The target was dTDP-4-dehydrorhamnose 3,5-epimerase from an Actinomycetes bacterium, an enzyme of rhamnose biosynthesis.

Target sequence: MNQEHSRMKIKPGPIEGTHVWQMPHFQDVRGSLKKAYVAGESGSFPVPFQMFEHFFTYSKKNVFRGVHFQGDPHGVSKIVSIVQGKATDFLLDFREDSATYGNLKIQGMNSENPVSIYIPIGVAHGYIALENETIMSYKFDGFFCANCDGGISGEVINDYLPIDFAATIRSERDMNLQRVDSFKYETSCKR

Starting binder, a 123-residue nanobody (VHH): QVKLEESGGGSVQAGGSLRLSCAASGHIFRVIATGWFRQVPGKEREGVARISAVLKATWYADSVRDRFTISQDNAKNTVYLQMNSLKLEDTAIYYCTLLRLSEDNPYELEIVWGQGTQVTVSS

Folding the sequences together gives this model.
Amino acid sequence: MNQEHSRMKIKPGPIEGTHVWQMPHFQDVRGSLKKAYVAGESGSFPVPFQMFEHFFTYSKKNVFRGVHFQGDPHGVSKIVSIVQGKATDFLLDFREDSATYGNLKIQGMNSENPVSIYIPIGVAHGYIALENETIMSYKFDGFFCANCDGGISGEVINDYLPIDFAATIRSERDMNLQRVDSFKYETSCKR
Amino acid sequence: QVKLEESGGGSVQAGGSLRLSCAASGHIFRVIATGWFRQVPGKEREGVARISAVLKATWYADSVRDRFTISQDNAKNTVYLQMNSLKLEDTAIYYCTLLRLSEDNPYELEIVWGQGTQVTVSS
């Protein structure tokens, strides 16, 4: 039996402080089991992470969610995992002191080779669902804060989408996100 | 399949200025960032400046911050490095770089390097 998928093998991503891994998973005649998070033996997860919220999104094909971050002082790091379906995930580095500031990362995600991404505070995230019934899991190392919740319009990454951004299905919130040329990193959130 | 050609290098007196240019040609698409590295003989290459494709965000090494400015002209597929207040330690071979998504696997990155241009600062 192949044991290669029984442990999280976490690798640094191309955006500073991001990490990527294939979820431990097992398949048999009943279907599959995927381990979305394994609190490691000492040192198995490369950054401290304490899950405070865990939720799922359920998306139809061509739903675009993002591009989002939760800023100071209630910044949130997150683990994003594909549970079902197929998606293209996008990361944009908004951290001005980062070696990868302003860089875009694109990650293919599908349920047959299930990928998880650790996303530090200050890196914005979005995805487009490539199939109906796409389910993404989110673990936040902190609580949702509406006043710190922000983002920019996904039109900034239109050239990297499989369809025109204008044709994507989006929430009212995501349709009204500010454009990149008028964006200010949000500092209005107070404790 | 992408070619990077640097120009504008040469000799300059300390305190002076130079402007490097890098013209890109060929298969230019899915670019993540463009920028400059430099290499002093006997040392490893170091990043100098970078501008991102999507956010137009700039990054500078601490040693050049406030003296060097990166900019680009997308109509000419050209990136520039304005180097002001040059110091002796800025003497190096300067390489233009282009970071992009790989053609073979769009989820992997690749770096394209220019051939380099010499910058020499004298007292």
């Amino acid at each position: 039996m192949n044991q290669e998928h029984s442990r999280m093998k976490i690798k640094p991503g191309p955006i500073e402080g991001t990490h990527v891994w294939q979820m431990p998973h097992f398949q048999d005649v009943r279907g599959s089991l995927k381990k979305a998070y394994v609190a490691g033996e000492s040192g198995s997860f490369p950054v401290p992470f304490q899950m405070f919220e865990h939720f799922f999104t359920y998306s139809k094909k061509n739903v675009f969610r993002g591009v989002h971050f939760q800023g100071d002082p209630h910044g949130v790091s997150k683990i994003v995992s594909i549970v079902q379906g197929k998606a293209t995930d996008f990361l944009l580095d908004f951290r001005e002191d980062s070696a990868t500031y302003g860089n875009l990362k694109i990650q293919g995600m599908n349920s047959e080779n299930p990928v998880s991404i650790y996303i530090p505070i200050g890196v914005a995230h979005g995805y487009i669902a490539l199939e109906n019934e796409t389910i993404m899991s989110y673990k936040f190392d902190g609580f949702f804060c509406a006043n710190c919740d922000g983002g920019i319009s996904g039109e900034v990454i239109n050239d990297y989408l499989p369809i025109d951004f204008a044709a994507t299905i989006r929430s009212e919130r995501d349709m009204n996100l500010q454009r990149v040329d008028s964006f200010k990193y949000e500092t209005s959130c107070k404790r | 399949q992408v070619k990077l050609e640097e120009s504008g290098g040469g000799s300059v007196q300390a305190g002076g200025s130079l402007r490097l240019s890098c013209a890109a040609s060929g298969h230019i698409f899915r670019v993540i960032a463009t920028g400059w590295f430099r290499q002093v003989p006997g040392k490893e290459r170091e990043g100098v400046a970078r501008i991102s494709a999507v956010l137009k965000a700039t990054w500078y090494a601490d040693s050049v911050r406030d003296r060097f400015t990166i900019s680009q002209d997308n109509a000419k597929n050209t990136v520039y490095l304005q180097m002001n207040s040059l110091k002796l330690e800025d003497t190096a071979i300067y390489y233009c770089t282009l970071l992009r998504l790989s053609e073979d696997n769009p989820y992997e990155l690749e770096i394209v390097w220019g051939q380099g241009t010499q910058v020499t600062v004298s007292s």

The site comprised a target strand running from G102 to G108, the loop leading into it (A99 to Y101), and a hydrophobic patch where L92, F94 and L104 lay near the helical residues V156, I157 and Y160. The nanobody's CDR2 covered the patch and the loop, CDR1 met target N103, L104 and Y160, and CDR3 rested on the far end of the strand. Numbering is sequential along each chain and follows no antibody scheme. All structures and outcomes here were computed predictions, and none was tested experimentally.

## Mutant 1: V54W

The V54W variant was predicted to bind far less tightly than the running best, then the starting design. Binder V54, in CDR2, had nestled among target L92, L104, V156, I157 and Y160. With tryptophan there, no reliable binding pose emerged. The patch was hydrophobic, but an indole ring probably needed more room than it offered. The substitution was dropped.

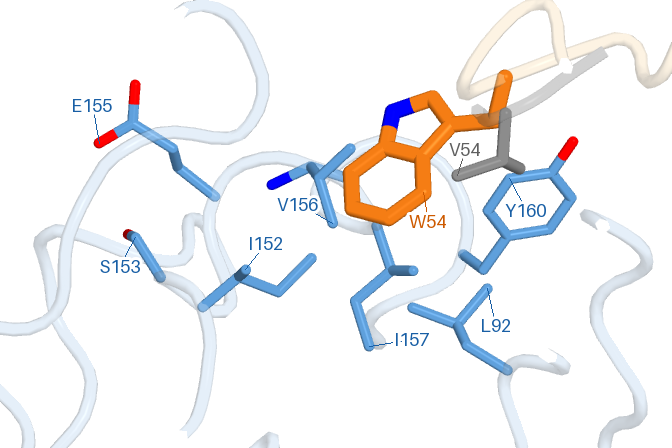
V54W laid onto the earlier pose, with the old side chain gray, the new one orange and target residues, including L92, V156, I157 and Y160, blue. Only one of the repeated predictions is pictured each time, with dashes for its possible hydrogen bonds; the description keeps to bonds found in a majority of the models.

## Mutant 2: I32V and R50Y

The binder bearing I32V and R50Y underperformed the running best by a wide predicted margin and was discarded. In CDR1, I32 had rested against target N103 and L104, while R50 in CDR2 had hydrogen-bonded to the backbone of target A99. The mutant could not be placed with confidence. Valine shortened a packing side chain, and tyrosine lacked arginine's flexible reach and multiple donors, so either could have been responsible.

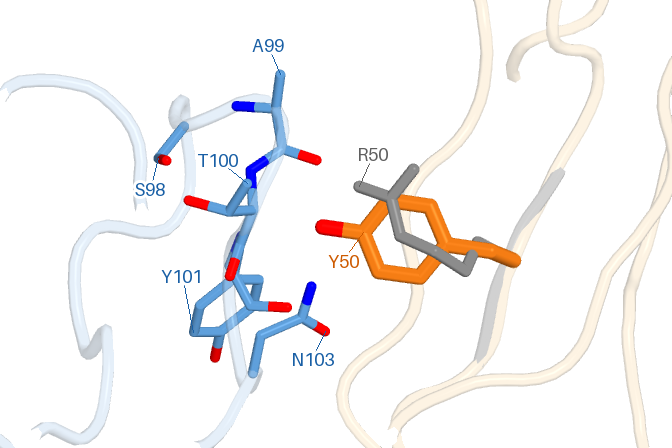
R50Y laid onto the earlier pose, beside target S98, A99, T100 and Y101.

## Mutant 3: I32G and A33T

In models of the complex, the I32G and A33T variant bound far less favorably than the running best. Of these CDR1 neighbors, I32 had packed against target N103 and L104, and A33 had only grazed N103. No dependable pose remained. Glycine removed the packing side chain and may have loosened the loop, while threonine added bulk next door. Their effects could not be separated, and neither was kept.

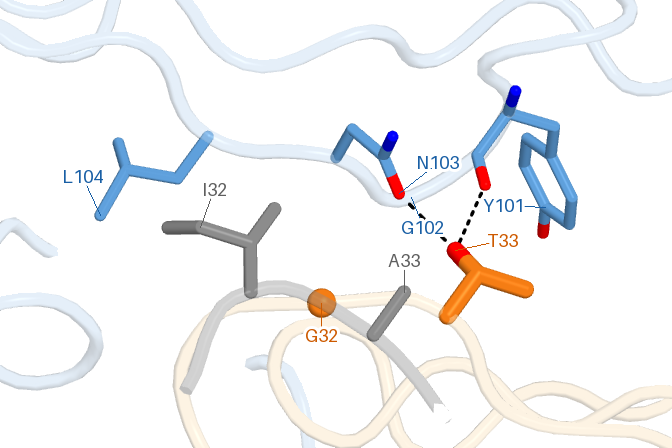
I32G and A33T with target Y101, G102, N103 and L104.

## Mutant 4: T58P

Against the target, the T58P variant was predicted to perform better than the running best, and it took over that role. This CDR2 position only brushed target Y101, whether as threonine or proline. The gains appeared elsewhere: binder I32 reached target Y160, binder R50 added a hydrogen bond to the backbone of target Y101, and binder L55 packed against that same tyrosine. By restricting the backbone, proline may have held CDR2 in a shape that presented its neighbors better.

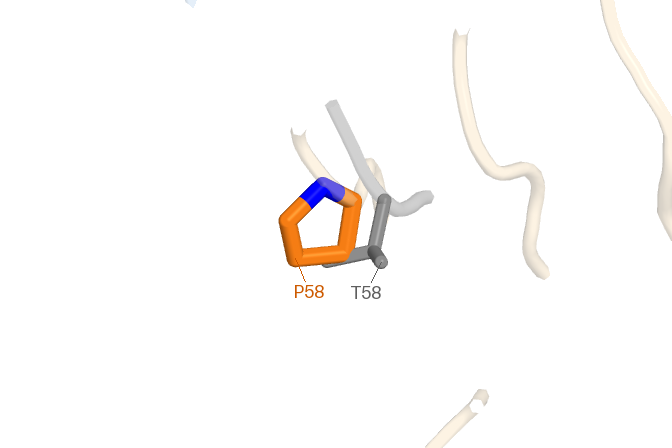
T58P, with no target residue close enough to be drawn.

## Mutant 5: V54I and Y107R

The V54I and Y107R variant was expected to bind much less tightly than the running best, which now carried T58P. Binder V54 had contacted target L92, L104, V156 and Y160, and Y107 in CDR3 had lain along target I106, Q107 and G108. The mutant had no trustworthy pose and was set aside. One extra carbon may have crowded the hydrophobic patch, or a charged, flexible arginine may have been a poor replacement for a flat ring on the strand.

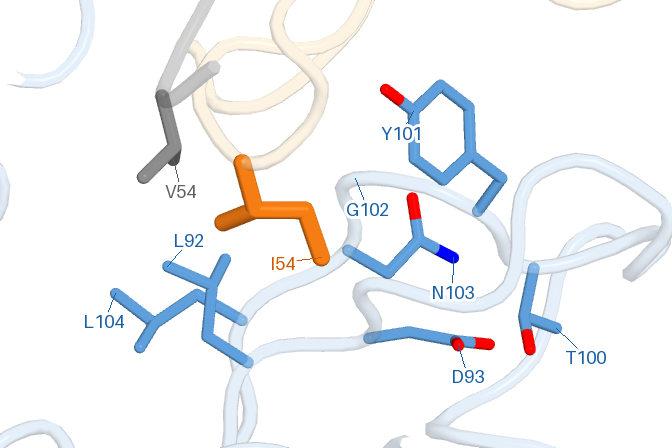
V54I laid onto the earlier pose, near target L92, Y101, G102 and L104.

## Mutant 6: A33V and L55W

The binder bearing A33V and L55W fell far short of the running best in the predictions and was not retained. Binder A33 had scarcely met target N103, but L55 in CDR2 had been surrounded by target L92, F94, Y101, G102 and V180. With both side chains enlarged, the binder's placement became uncertain. Tryptophan plausibly overfilled the leucine's space, although the valine could also have contributed.

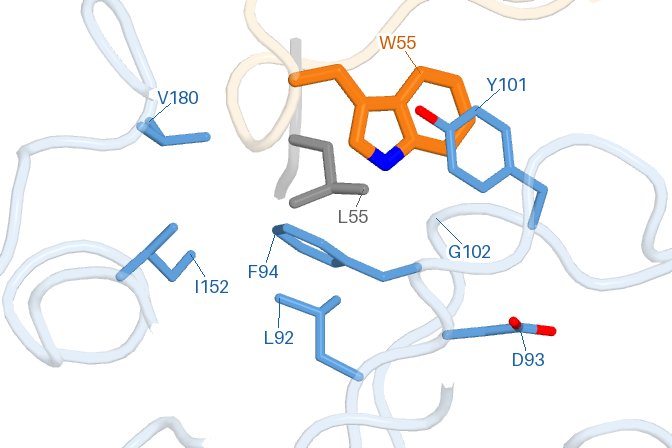
L55W among target L92, F94, Y101, G102 and V180.

## Mutant 7: R50S and L101W

When modelled with the target, the R50S and L101W variant bound much less favorably than the running best. Binder R50 had hydrogen-bonded to the backbone of target A99 and Y101 and leaned on T100. In CDR3, L101 had packed against target I106 and Y160. No convincing complex formed, and the pair was dropped. Serine was probably too short to keep the arginine's bonds, and tryptophan may have been too large for the leucine's place.

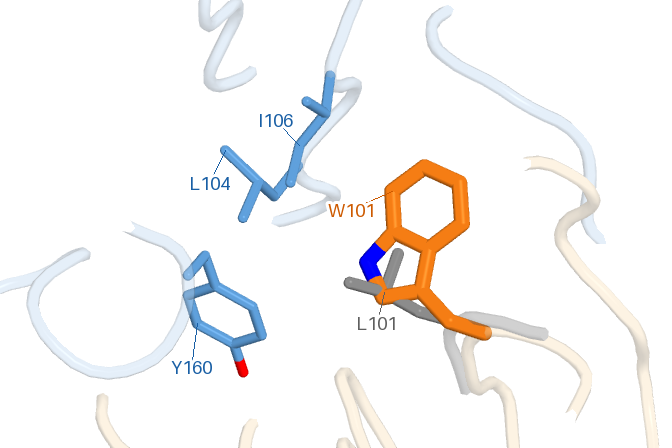
L101W laid onto the earlier pose, next to target L104, I106 and Y160.

## Mutant 8: L55W and L99K

Against the target, the L55W and L99K variant was computed to perform far worse than the running best, which stood unchanged. Binder L55 had filled the space by target F94 and Y101, and L99 in CDR3 had touched target P12. The new contacts could not be established. A second poor result with L55W strengthened the suspicion of crowding, but lysine also put a charge at a nonpolar contact, so the tryptophan's effect was not isolated.

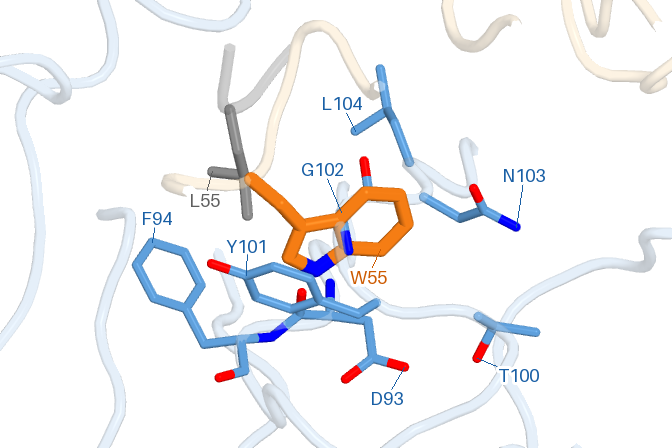
L55W laid onto the earlier pose, near target F94, Y101, G102 and L104.

## Mutant 9: P106R and I111F

The P106R and I111F variant was predicted to bind less tightly than the running best and was not kept. Both positions lay in CDR3. Binder P106 had skimmed target I106, whereas the arginine made equally faint contact with target Y160, L161 and P162. Binder I111 had packed against target P12, but phenylalanine found no steady partner. The mutant thus seemed to give up packing for little in return.

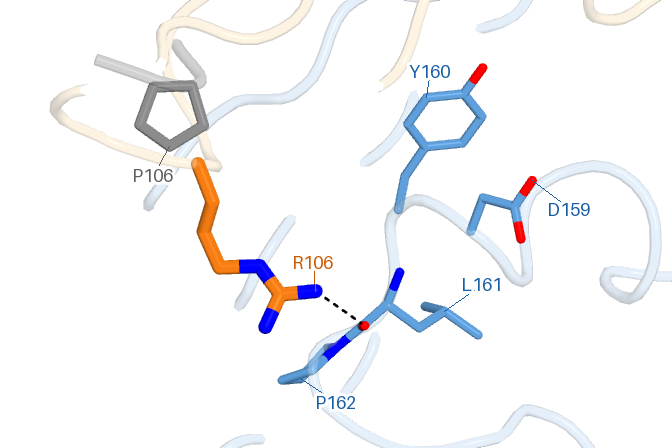
P106R with target D159, Y160, L161 and P162.

## Mutant 10: V54L and A57G

The binder bearing V54L and A57G was predicted to underperform the running best severely. Within CDR2, V54 had occupied the hydrophobic patch and A57 had rested on target Y101. The mutant yielded no reliable pose and was discarded. Leucine changed the size and branching of a closely surrounded side chain, while glycine removed a methyl contact and freed the backbone. Either could have unsettled the loop.

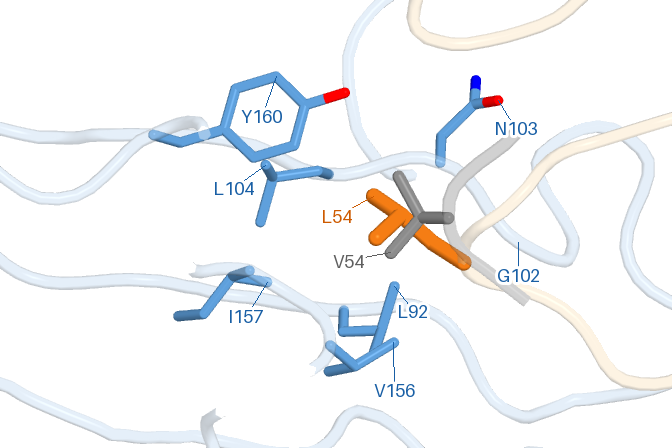
V54L laid onto the earlier pose, among target L92, L104, V156 and Y160.

## Mutant 11: I32Q and L99Y

In the modelled complex, the I32Q and L99Y variant bound far less favorably than the running best and went no further. Binder I32 had contacted target N103, L104 and Y160, and binder L99 had met target P12. The resulting pose was too uncertain to interpret. Polar glutamine may have suited that largely nonpolar surface poorly, or tyrosine may have been too bulky. Valine, glycine and glutamine at binder position 32 had all fared badly, though always alongside another substitution.

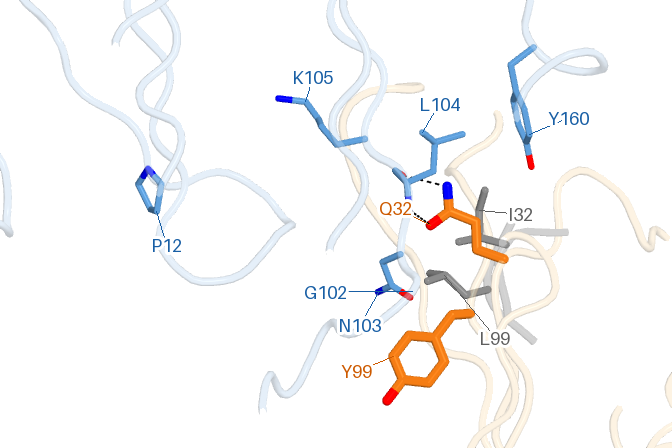
I32Q and L99Y with target P12, N103, L104 and Y160.

## Mutant 12: V54L and I111T

Against the target, the V54L and I111T variant had a worse predicted performance than the running best and was dropped. Binder L54 still reached target L92, L104 and Y160 but lost V156. Binder T111 did not hold isoleucine's contact with target P12, and binder I32 lost its packing against target Y160. The longer side chain at position 54 may have nudged the binder off the helix, although the threonine could have shared the blame.

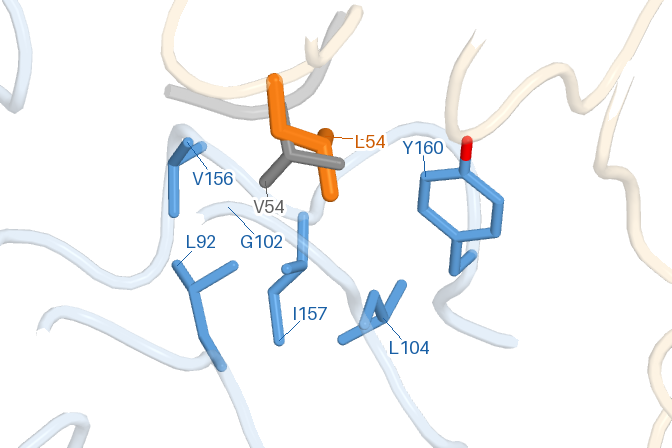
V54L among target L92, L104, V156, I157 and Y160.

## Mutant 13: L99Y and Y107W

The L99Y and Y107W variant was expected to bind far less tightly than the running best. These CDR3 positions had contacted target P12 and the target stretch from I106 to G108, respectively. After both were enlarged, no credible pose was found, and neither change was retained. Keeping binder position 107 aromatic was not enough in this pairing, but L99Y, also present in mutant 11, could equally have caused the loss.

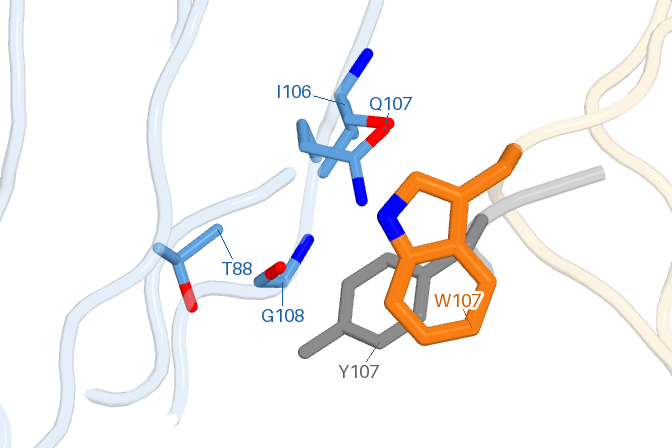
Y107W beside target T88, I106, Q107 and G108.

## Mutant 14: P106D and Y107I

The binder bearing P106D and Y107I trailed far behind the running best in the predictions and was set aside. Binder P106 had made only glancing contact with target I106, while binder Y107 had covered target I106, Q107 and G108. The mutant's position on the target was unresolved. Isoleucine probably could not reproduce the ring's broad contact, and aspartate both added a charge and removed a backbone restraint.

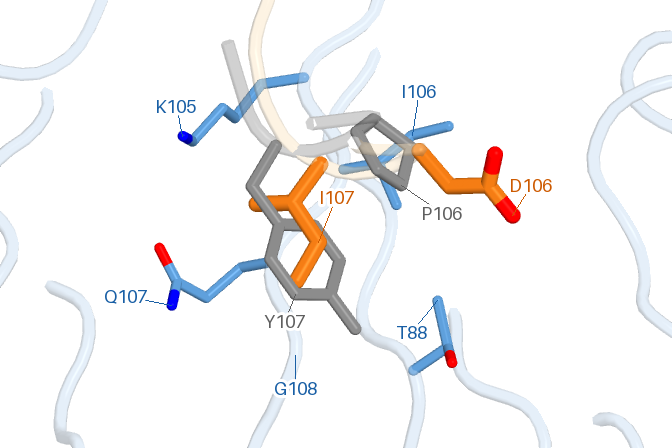
P106D and Y107I with target T88, K105, I106, Q107 and G108.

## Mutant 15: L101V and L109N

In models of the complex, the L101V and L109N variant bound far more favorably than the running best, and both CDR3 substitutions were carried forward. Binder L101 had touched target I106 and Y160, and the smaller valine kept only Y160. Binder L109 had packed against target P14, whereas asparagine hydrogen-bonded to the backbone of target L104. An amide is well suited to an exposed strand backbone, and this bond may have anchored CDR3. Neither substitution was tried alone, so the credit belonged to the pair.

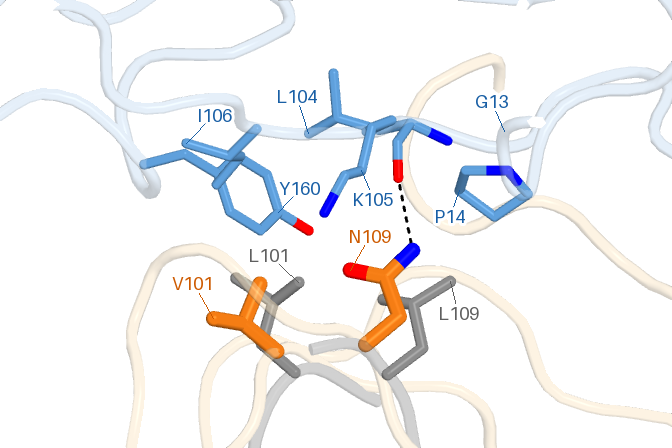
L101V and L109N with target P14, L104, I106 and Y160.

## Mutant 16: I28L and P106I

Against the target, the I28L and P106I variant was predicted to perform better than the running best and replaced it. Position 28 in CDR1 had no steady target contact before or after, and binder position 106 continued merely to graze target I106. Two hydrogen bonds appeared nearby, from binder R30 to the backbone of target L161 and from binder Y107 to target T88. The substituted residues' own contacts did not explain the gain, which may have come from small adjustments of the loops.

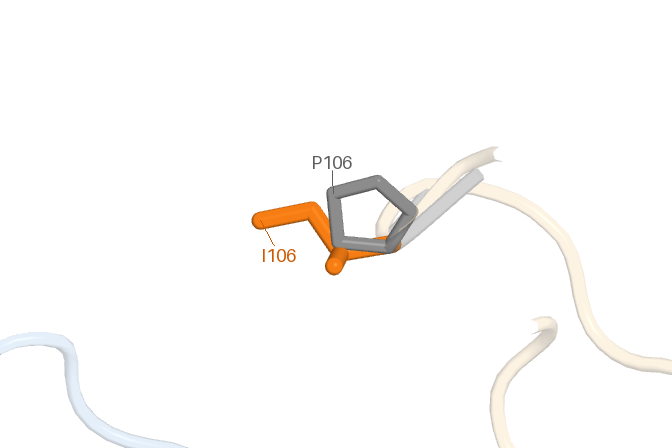
P106I, with no target residue near enough to be shown.

## What the target wanted

The best design overall was mutant 16, carrying I28L, T58P, L101V, P106I and L109N. It was predicted to bind far better than the starting design, and its interface was modelled with confidence.

Final sequence: QVKLEESGGGSVQAGGSLRLSCAASGHLFRVIATGWFRQVPGKEREGVARISAVLKAPWYADSVRDRFTISQDNAKNTVYLQMNSLKLEDTAIYYCTLLRVSEDNIYENEIVWGQGTQVTVSS

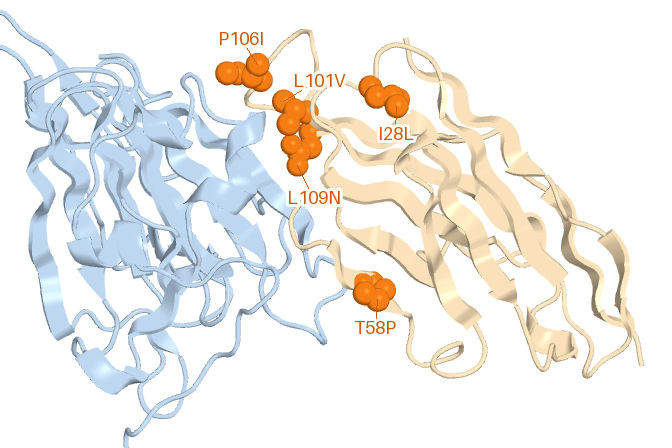
The whole final complex, with the target pale blue, the binder pale orange and side chains that differ from the start as orange spheres.

The predictions favored closely fitting aliphatic side chains at the center of the site: binder V54 against target L92, L104 and Y160, binder L55 against target L92, F94, Y101, G102 and V180, and binder I32 against target N103 and L104. Small nonpolar residues flanked them, with binder A57 on target Y101 and binder V101 on target I106 and Y160 in the final model. Binder L99 ended up against target N103.

Around this center, they favored hydrogen bonds to the target's backbone. Binder R50 bonded to target A99 and Y101, binder S52 to target G102, binder W59 to target S98, binder N109 to target L104, and binder R30 to target D159 and L161. The backbone of binder V31 also bonded to target Y160. Tyrosine suited binder position 107, laying its ring along the strand and bonding to target T88. Proline was favored at binder position 58 despite hardly touching the target.

The predictions disfavored tryptophan at binder position 54 most directly. With the caution owed to paired substitutions, they also argued against other enlargements at binder positions 54, 55 and 101, and against replacing binder I32, A33, R50, L99, Y107 or I111. Every predicted improvement left the central side chains intact and came with new hydrogen bonding around them.